# Reading a Nanobody Interface on a DUF488 Domain Protein

The target is a bacterial DUF488 domain-containing protein, and the binder is a nanobody of 123 residues. No binding was measured here: every structure and every effect described is computed by a structure prediction model.

Target sequence: MKTSYYFSNRIREHGLNLVAVSNSYPRHLPWLKEARQYRKLCPGWSLVKGYKKHNISWPNYLEIYHEDILDKLDPETVYSDLGDNAIILCWEKPGKLCHRRLIADWLYDHLRIRVNEL

Starting nanobody: QVQLQESGGGLVQAGGSLRLSCTASGRTKYIKTMGWFRQAPGKEREFVATVNWRQGITDYADSVKGRFTISRDNAKNTVYLQMNSLKPEDTAVYYCAASFYLFYRAPEYFAYWGQGTQVTVSS

Co-folded model of the target and the binder:
């Protein structure tokens, strides 16, 4: 299992298990045609809007995401739903702060599964 | 919000020891890593050491390995930095930092910072 972002050159092969965890993604891109959205890990719309409007700080965004999303999920069920070969995707480039890395650390906390960024 | 309070800084002779403490208060439930950075005059803030809150995994800068030991007391929401065999080049302001992430050294991954405590090592 890995994390990446929608515009990575490393996710453009056929037959990859690509999983979007954002509320929207660029479905028009050829390599994302067979990607699926995993809604259980998508942030709430009001949370994303509040962050974009600068009403919510990045630390508060991560805290709210953890509390509202991750704390309510069973890590073993999420891992089974995604599959071991999943590549979890969102918008931000590597080195930018993103909830995909919070998901990765959450899986390590509970299942001891290391989920690296491509 | 999380507040970090450092203590234990001071003046010490080369070869001496100091123990720094940092207590976290506020909304600490989702903090996964705590650690220490330092900044000498005219230099950039550098990574010193971290410990993962749940896993207890430690990480050290090469310059402090074997001399510094980071530890945690989860009941007190406190991390400690035991600094032994101190050198004049260890002189800096030491900052406690806390992260929502497990495995990063770069300062931008740390959401919360203490005000810093001065460590001065005289020859």
């Amino acid at each position: 299992m890995k994390t990446s972002y929608y515009f990575s050159n490393r996710i453009r092969e056929h037959g990859l298990n690509l999983v979007a965890v954002s509320n929207s993604y660029p479905r028009h891109l050829p390599w994302l045609k067979e990607a699926r959205q995993y809604r259980k890990l998508c942030p709430g719309w009001s949370l994303v809007k509040g962050y974009k409007k600068h009403n919510i700080s990045w630390p508060n965004y991560l805290e709210i995401y953890h509390e509202d999303i991750l704390d309510k999920l069973d890590p073993e069920t999420v891992y089974s739903d995604l599959g071991d070969n999943a590549i979890i995707l969102c918008w931000e480039k590597p080195g930018k702060l993103c909830h995909r890395r919070l998901i990765a650390d959450w899986l390590y906390d509970h299942l001891r599964i290391r989920v690296n960024e491509l | 919000q999380v507040q970090l309070q450092e203590s234990g800084g001071g003046l010490v002779q080369a070869g001496g020891s100091l123990r720094l403490s940092c207590t976290a208060s506020g909304r600490t439930k989702y903090i996964k890593t705590m650690g220490w950075f330092r900044q000498a005059p005219g230099k950039e803030r550098e990574f010193v050491a971290t410990v993962n809150w749940r896993q207890g995994i430690t990480d050290y800068a090469d310059s402090v390995k074997g001399r510094f030991t980071i530890s945690r007391d989860n009941a007190k929401n406190t991390v400690y930095l035991q600094m032994n065999s101190l050198k004049p080049e260890d002189t800096a302001v030491y900052y406690c930092a806390a992260s929502f992430y497990l495995f990063y050294r770069a300062p931008e991954y740390f959401a919360y910072w203490g005000q810093g405590t001065q460590v001065t090592v005289s020859s």

Numbering is sequential along each chain, not an antibody scheme. The starting nanobody sits across target helices and two nearby loops. Its CDR1 is basic and faces acidic residues: R27 pairs with the target's E63, K29 with D71 and K32 with D109, while Y30 lies over E63, H66, E67 and D71. In CDR2, Q55 meets Y108 and D109. CDR3 supplies most of the nonpolar surface, with F100, Y101, L102 and F103 running from P59 and L62 to Y108 and R114. This design is the first template; a mutant replaces it only when predicted to bind better.

1. What happens when two CDR3 rings change together, F103Y + Y109D? The mutant is predicted to bind far worse, so the template stays. In the template, F103 packs on the target's Y108 and R114, and Y109 on L97. The model finds no dependable placement for the mutant, so its new contacts cannot be read. One plausible factor is that D109 puts a charge where a ring had met a leucine.

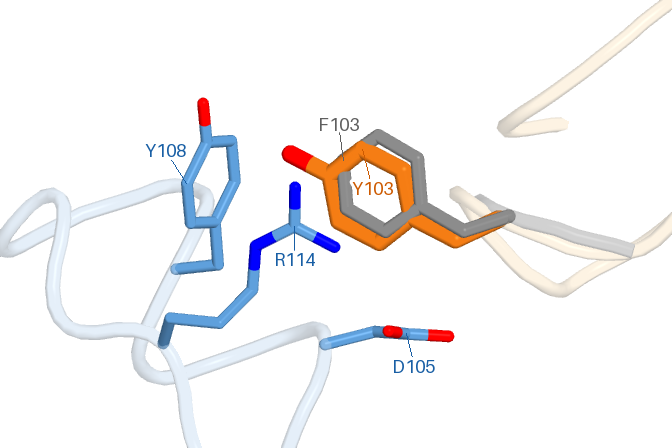
Close-up of F103Y laid onto the template's pose, with the old side chain gray, the new one orange and the target's D105, Y108 and R114 blue. The close-ups each come from a single predicted structure, whose polar contacts are dashed; the description keeps to bonds found in a majority of the models.

2. How does the center of CDR3 respond to Y101N + L102F? Predicted affinity decreases sharply, and the template is kept. Y101 had packed on the target's L62, L97 and R101; L102 had packed on D105 and Y108, with a backbone H-bond to D105. Again no reliable pose emerges. Asparagine is smaller and more polar than tyrosine, which probably suits the leucines poorly, but the share due to L102F is unknown.

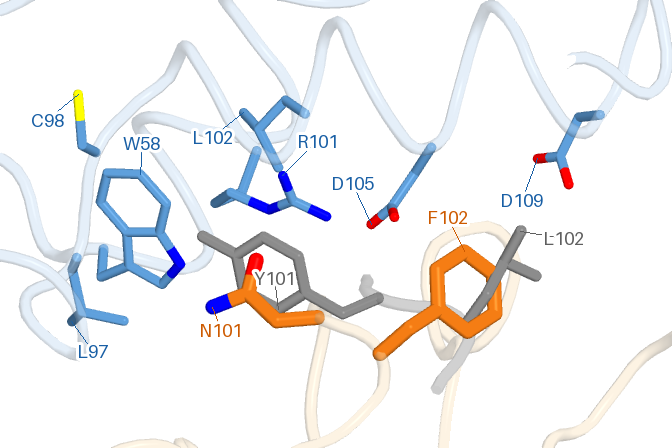
Close-up of Y101N + L102F near target residues including L62, L97, R101 and D105.

3. Can the edge of the interface take R27Y in CDR1 with Y112M in CDR3? The pair is computed to be highly unfavorable, and the template does not change. R27 had formed a salt bridge with the target's E63, and Y112 had packed on P59. The mutant's pose is too uncertain to show what replaces them. Tyrosine cannot supply arginine's positive charge, a likely part of the loss.

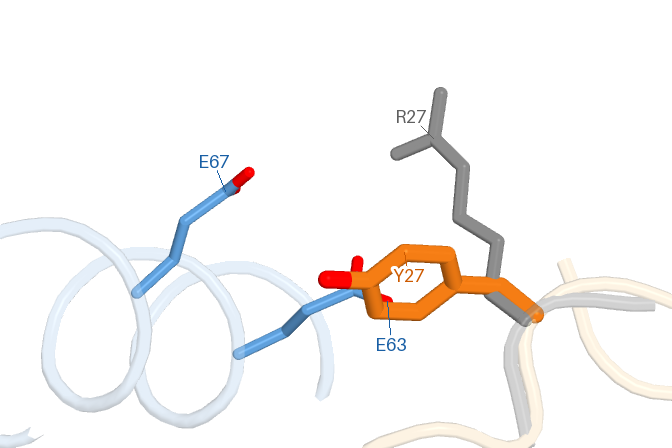
Close-up of R27Y laid onto the template's pose, with the target's E63 and E67.

4. What does Y104E + Y109W do in CDR3? This mutant is predicted to bind better and becomes the template. Y109 had touched only the target's L97; W109 packs on G95, L97 and R101. Y104 had an H-bond to R101, whereas E104 shows no steady contact in this model. The larger aromatic surface of tryptophan may help, though the two substitutions were not separated.

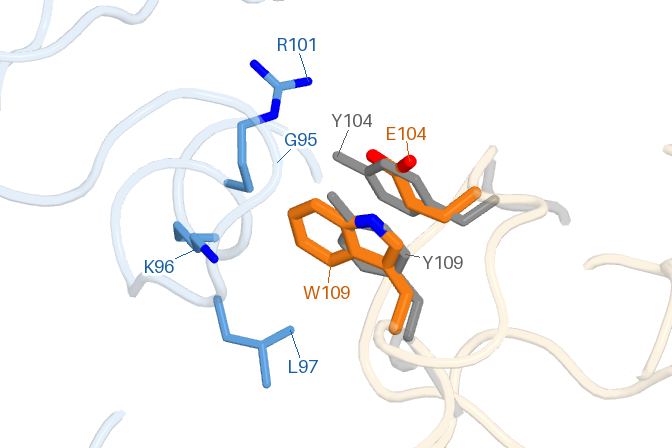
Close-up of Y104E + Y109W beside the target's G95, K96, L97 and R101.

5. What follows from R54I in CDR2 and L102S in CDR3? The mutant is predicted to destabilize the complex severely, so the template holds. R54 had only grazed the target's D109 and H110, and I54 has no steady contact. S102 keeps the backbone H-bond to D105 but loses the packing on D105 and Y108. Serine's small, polar side chain offers little to replace leucine's nonpolar surface, which may matter most here.

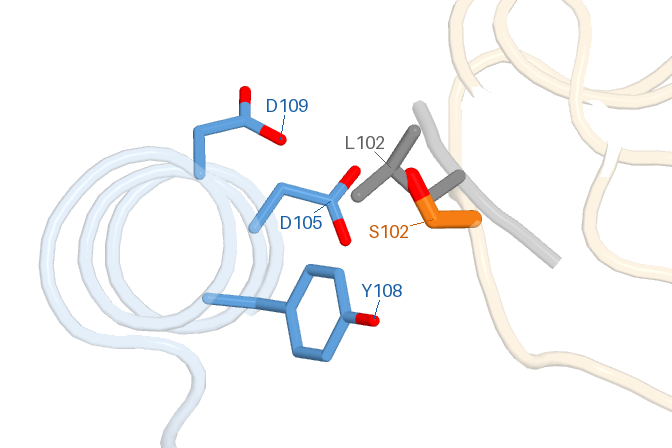
Close-up of L102S with the target's D105, Y108 and D109.

6. Is there anything to gain or lose from Q55H in CDR2 with Y101F in CDR3? Predicted affinity increases, and the mutant is the new template. H55 keeps the contacts with the target's Y108 and D109 and adds packing on R112. F101 still packs on L62, L97, R101 and L102, but gives up tyrosine's H-bond to the backbone of C98. A fully nonpolar ring may suit the leucines better; the pair leaves the credit shared.

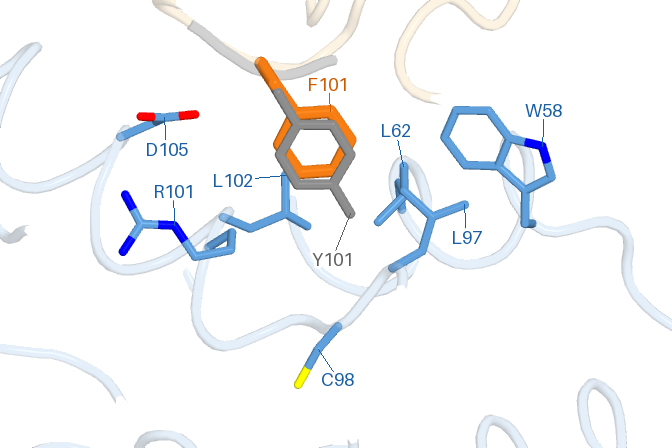
Close-up of Y101F among target residues including L62, L97, R101 and L102.

7. How do CDR1 and CDR3 fare with Y30W + F101L? The double substitution is predicted to be very damaging, and the template remains. Y30 had packed on the target's E63, H66, E67 and D71, with an H-bond to D71; W30 reaches L62, E63 and H66 but loses E67 and D71. L101 retains only the packing on R101. Leucine lacks the aromatic surface of phenylalanine, a probable contributor.

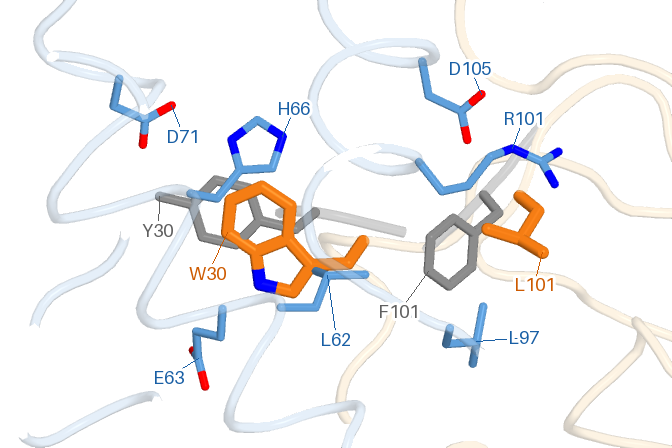
Close-up of Y30W + F101L near target residues including E63, H66, D71 and R101.

8. What if both of those positions carry arginine, Y30R + F101R? The mutant is computed to be far less favorable than the template, which stays. R30 packs on the target's H66 and forms a salt bridge with D71, but loses E63 and E67. R101 of the binder gains a salt bridge with D105, yet loses the leucines and lies close to the target's own R101. That like-charge proximity may offset the new pairing.

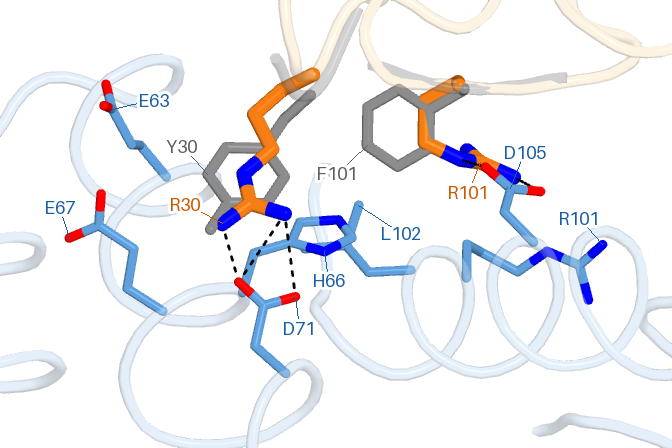
Close-up of Y30R + F101R near target residues including H66, D71, R101 and D105.

9. Does R27K in CDR1, joined to L102F in CDR3, preserve the interface? Not in the model: the mutant is predicted to bind worse, and the template is retained. K27 only brushes the target's E63 and E67, where R27 had held a salt bridge with E63. F102 keeps the backbone H-bond to D105 and the packing on D105 and Y108, and adds D109. The lost charge pairing is a reasonable suspect, since F102 loses no contact of its own.

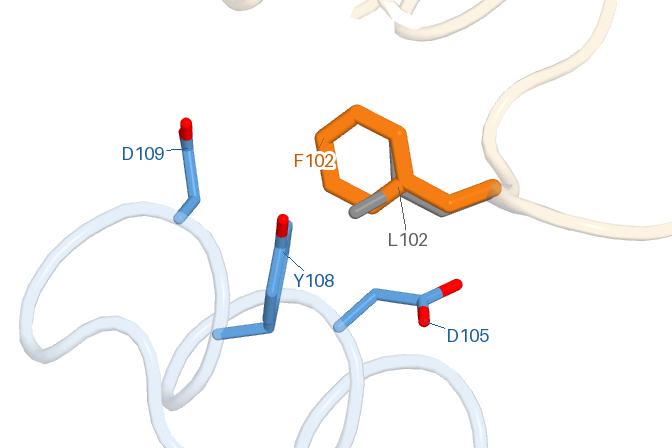
Close-up of L102F with the target's D105, Y108 and D109.

10. What becomes of the complex with Y30D in CDR1 and I57A in CDR2? It is predicted to be strongly destabilized, leaving the template in place. D30 trades Y30's broad contacts for packing on the target's P59 and sits near the like-charged E63. A57 loses the packing that I57 had on Y108. The whole pose shifts, and R27 loses its salt bridge with E63. An acid facing an acidic surface is a likely cause, but not an isolated one.

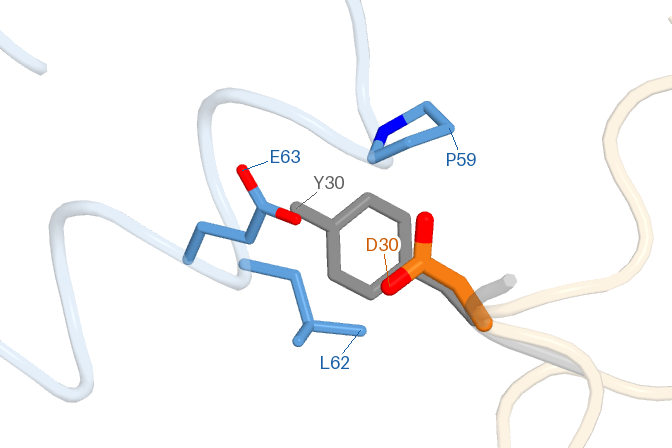
Close-up of Y30D, with the old binder laid onto the new pose and the target's P59, L62 and E63.

11. How does the CDR3 tip respond to L102F + F103Y? The pair is predicted to be severely damaging, so the template carries on. F102 keeps its contacts with the target's D105 and Y108 and gains D109. Y103, however, has no steady contact, where F103 had packed on Y108 and R114. Tyrosine's added polarity may disfavor that packing, though the larger residue beside it could also be displacing it.

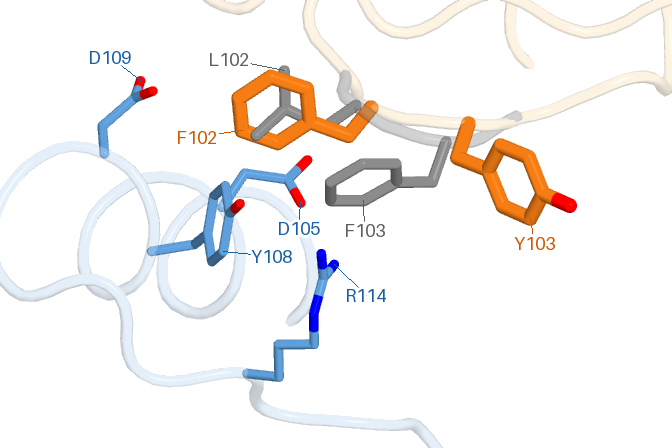
Close-up of L102F + F103Y with the target's D105, Y108, D109 and R114.

12. What is the effect of R54M in CDR2 with F103L in CDR3? The mutant is predicted to bind worse than the template, which is unchanged. M54 still packs on the target's D109, as R54 did. L103 loses the packing that F103 had on Y108 and R114. Leucine's smaller, non-aromatic side chain may not span that gap, although the loss of arginine's charge could also count.

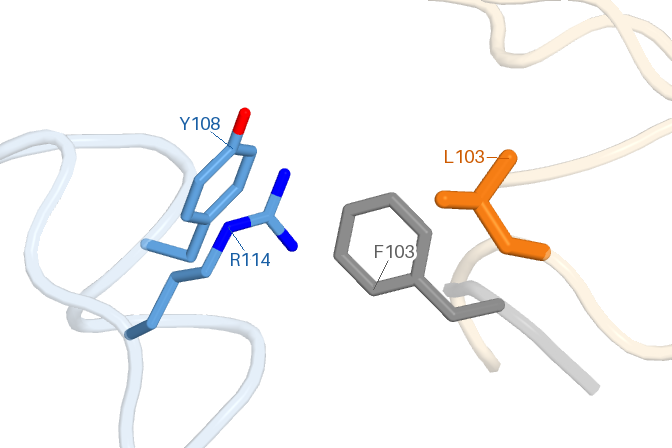
Close-up of F103L with the target's Y108 and R114.

13. Can CDR3 take F101L + L102R? By prediction this is another large loss of affinity, and the template survives. L101 packs on the target's R101, L102 and D105 but leaves L62 and L97. R102 keeps leucine's contacts and adds a salt bridge with D105, while lying close to the like-charged R114. H55 also loses its contacts with Y108 and D109. The new salt bridge apparently does not repay the lost nonpolar packing.

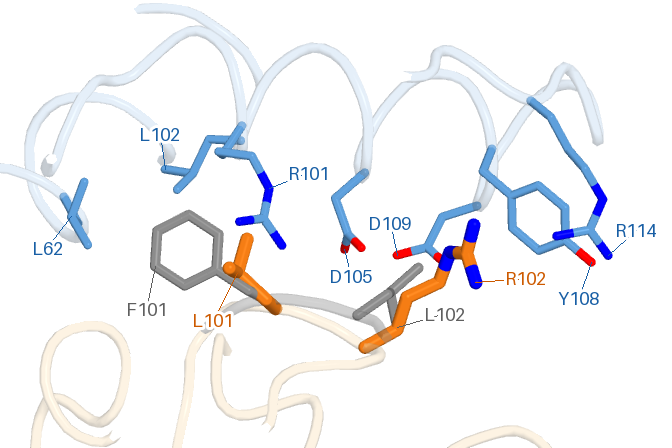
Close-up of F101L + L102R near target residues including L62, D105, Y108 and R114.

14. What do I57V in CDR2 and A106D in CDR3 change? Together they are predicted to be advantageous, and this mutant becomes the template. V57 merely skims the target's Y108, on which I57 had packed, and position 106 has no steady contact before or after. Elsewhere, R54 and H55 form H-bonds to the backbone of D109, and W109 gains W58 but leaves G95. These contacts do not clearly explain the gain.

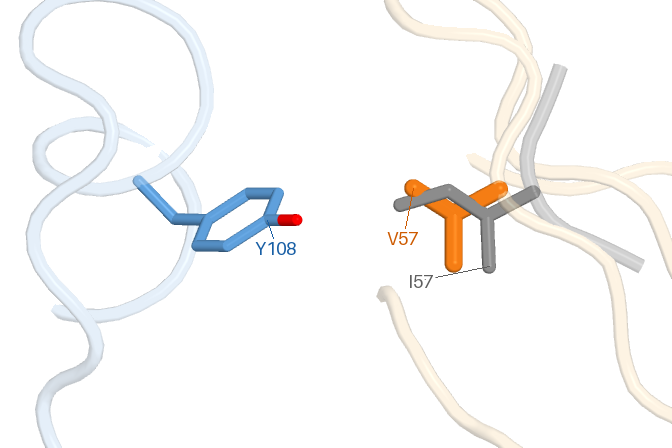
Close-up of I57V with the target's Y108.

15. What do two added hydroxyls do in CDR3, F100Y + F101Y? The mutant is predicted to bind far worse, so the template stands. Y100 keeps the packing on the target's P59, L62 and E63 and gains an H-bond to E63; Y101 keeps its packing and gains an H-bond to the backbone of C98. Yet E104 loses a salt bridge with R101, and W109 and A111 leave W58. The added polarity may disturb the nonpolar packing, but the direct contacts alone would not foretell so large a drop.

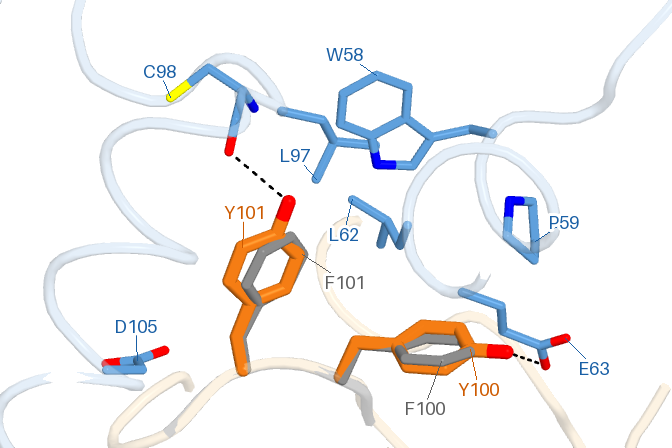
Close-up of F100Y + F101Y near target residues including P59, L62, E63 and C98.

The best design overall is the mutant with I57V + A106D, which also carries Y104E, Y109W, Q55H and Y101F. It is predicted to bind far better than the starting nanobody, and its modelled interface is confident.

Final nanobody: QVQLQESGGGLVQAGGSLRLSCTASGRTKYIKTMGWFRQAPGKEREFVATVNWRHGVTDYADSVKGRFTISRDNAKNTVYLQMNSLKPEDTAVYYCAASFFLFERDPEWFAYWGQGTQVTVSS

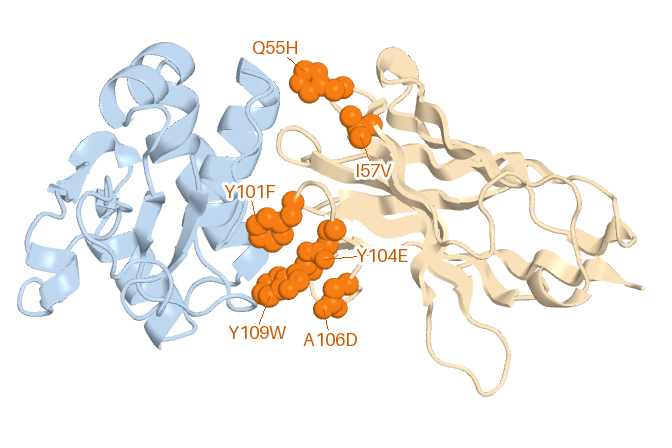
The whole final complex, with the target pale blue, the binder pale orange and the side chains that differ from the start shown as orange spheres.

What does this target want from a binder? The predictions favor a basic CDR1 against its acidic helices: R27 toward E63, K29 toward D71 and K32 toward D109. Both replacements of R27 fall in losing pairs; the two lysines are untested. Between them, Y30 combines an aromatic ring with an H-bond to D71, and tryptophan, arginine and aspartate there all accompany large predicted losses.

In CDR3, the predictions favor phenylalanine at 100, 101 and 103, leucine at 102 and tryptophan at 109. These cover a strip from P59 and L62 through L97 to Y108 and R114. At 101, leucine, arginine and a return to tyrosine all coincide with large losses. E104 offers a negative charge to the target's R101, and in CDR2, H55 and R54 engage D109.

The patterns to avoid are acids facing E63, extra positive charge beside R101 or R114, and small or polar side chains in the nonpolar strip. A new H-bond or salt bridge does not reliably compensate for lost packing. Since every mutant joins two substitutions, these remain leanings for each position, not isolated effects.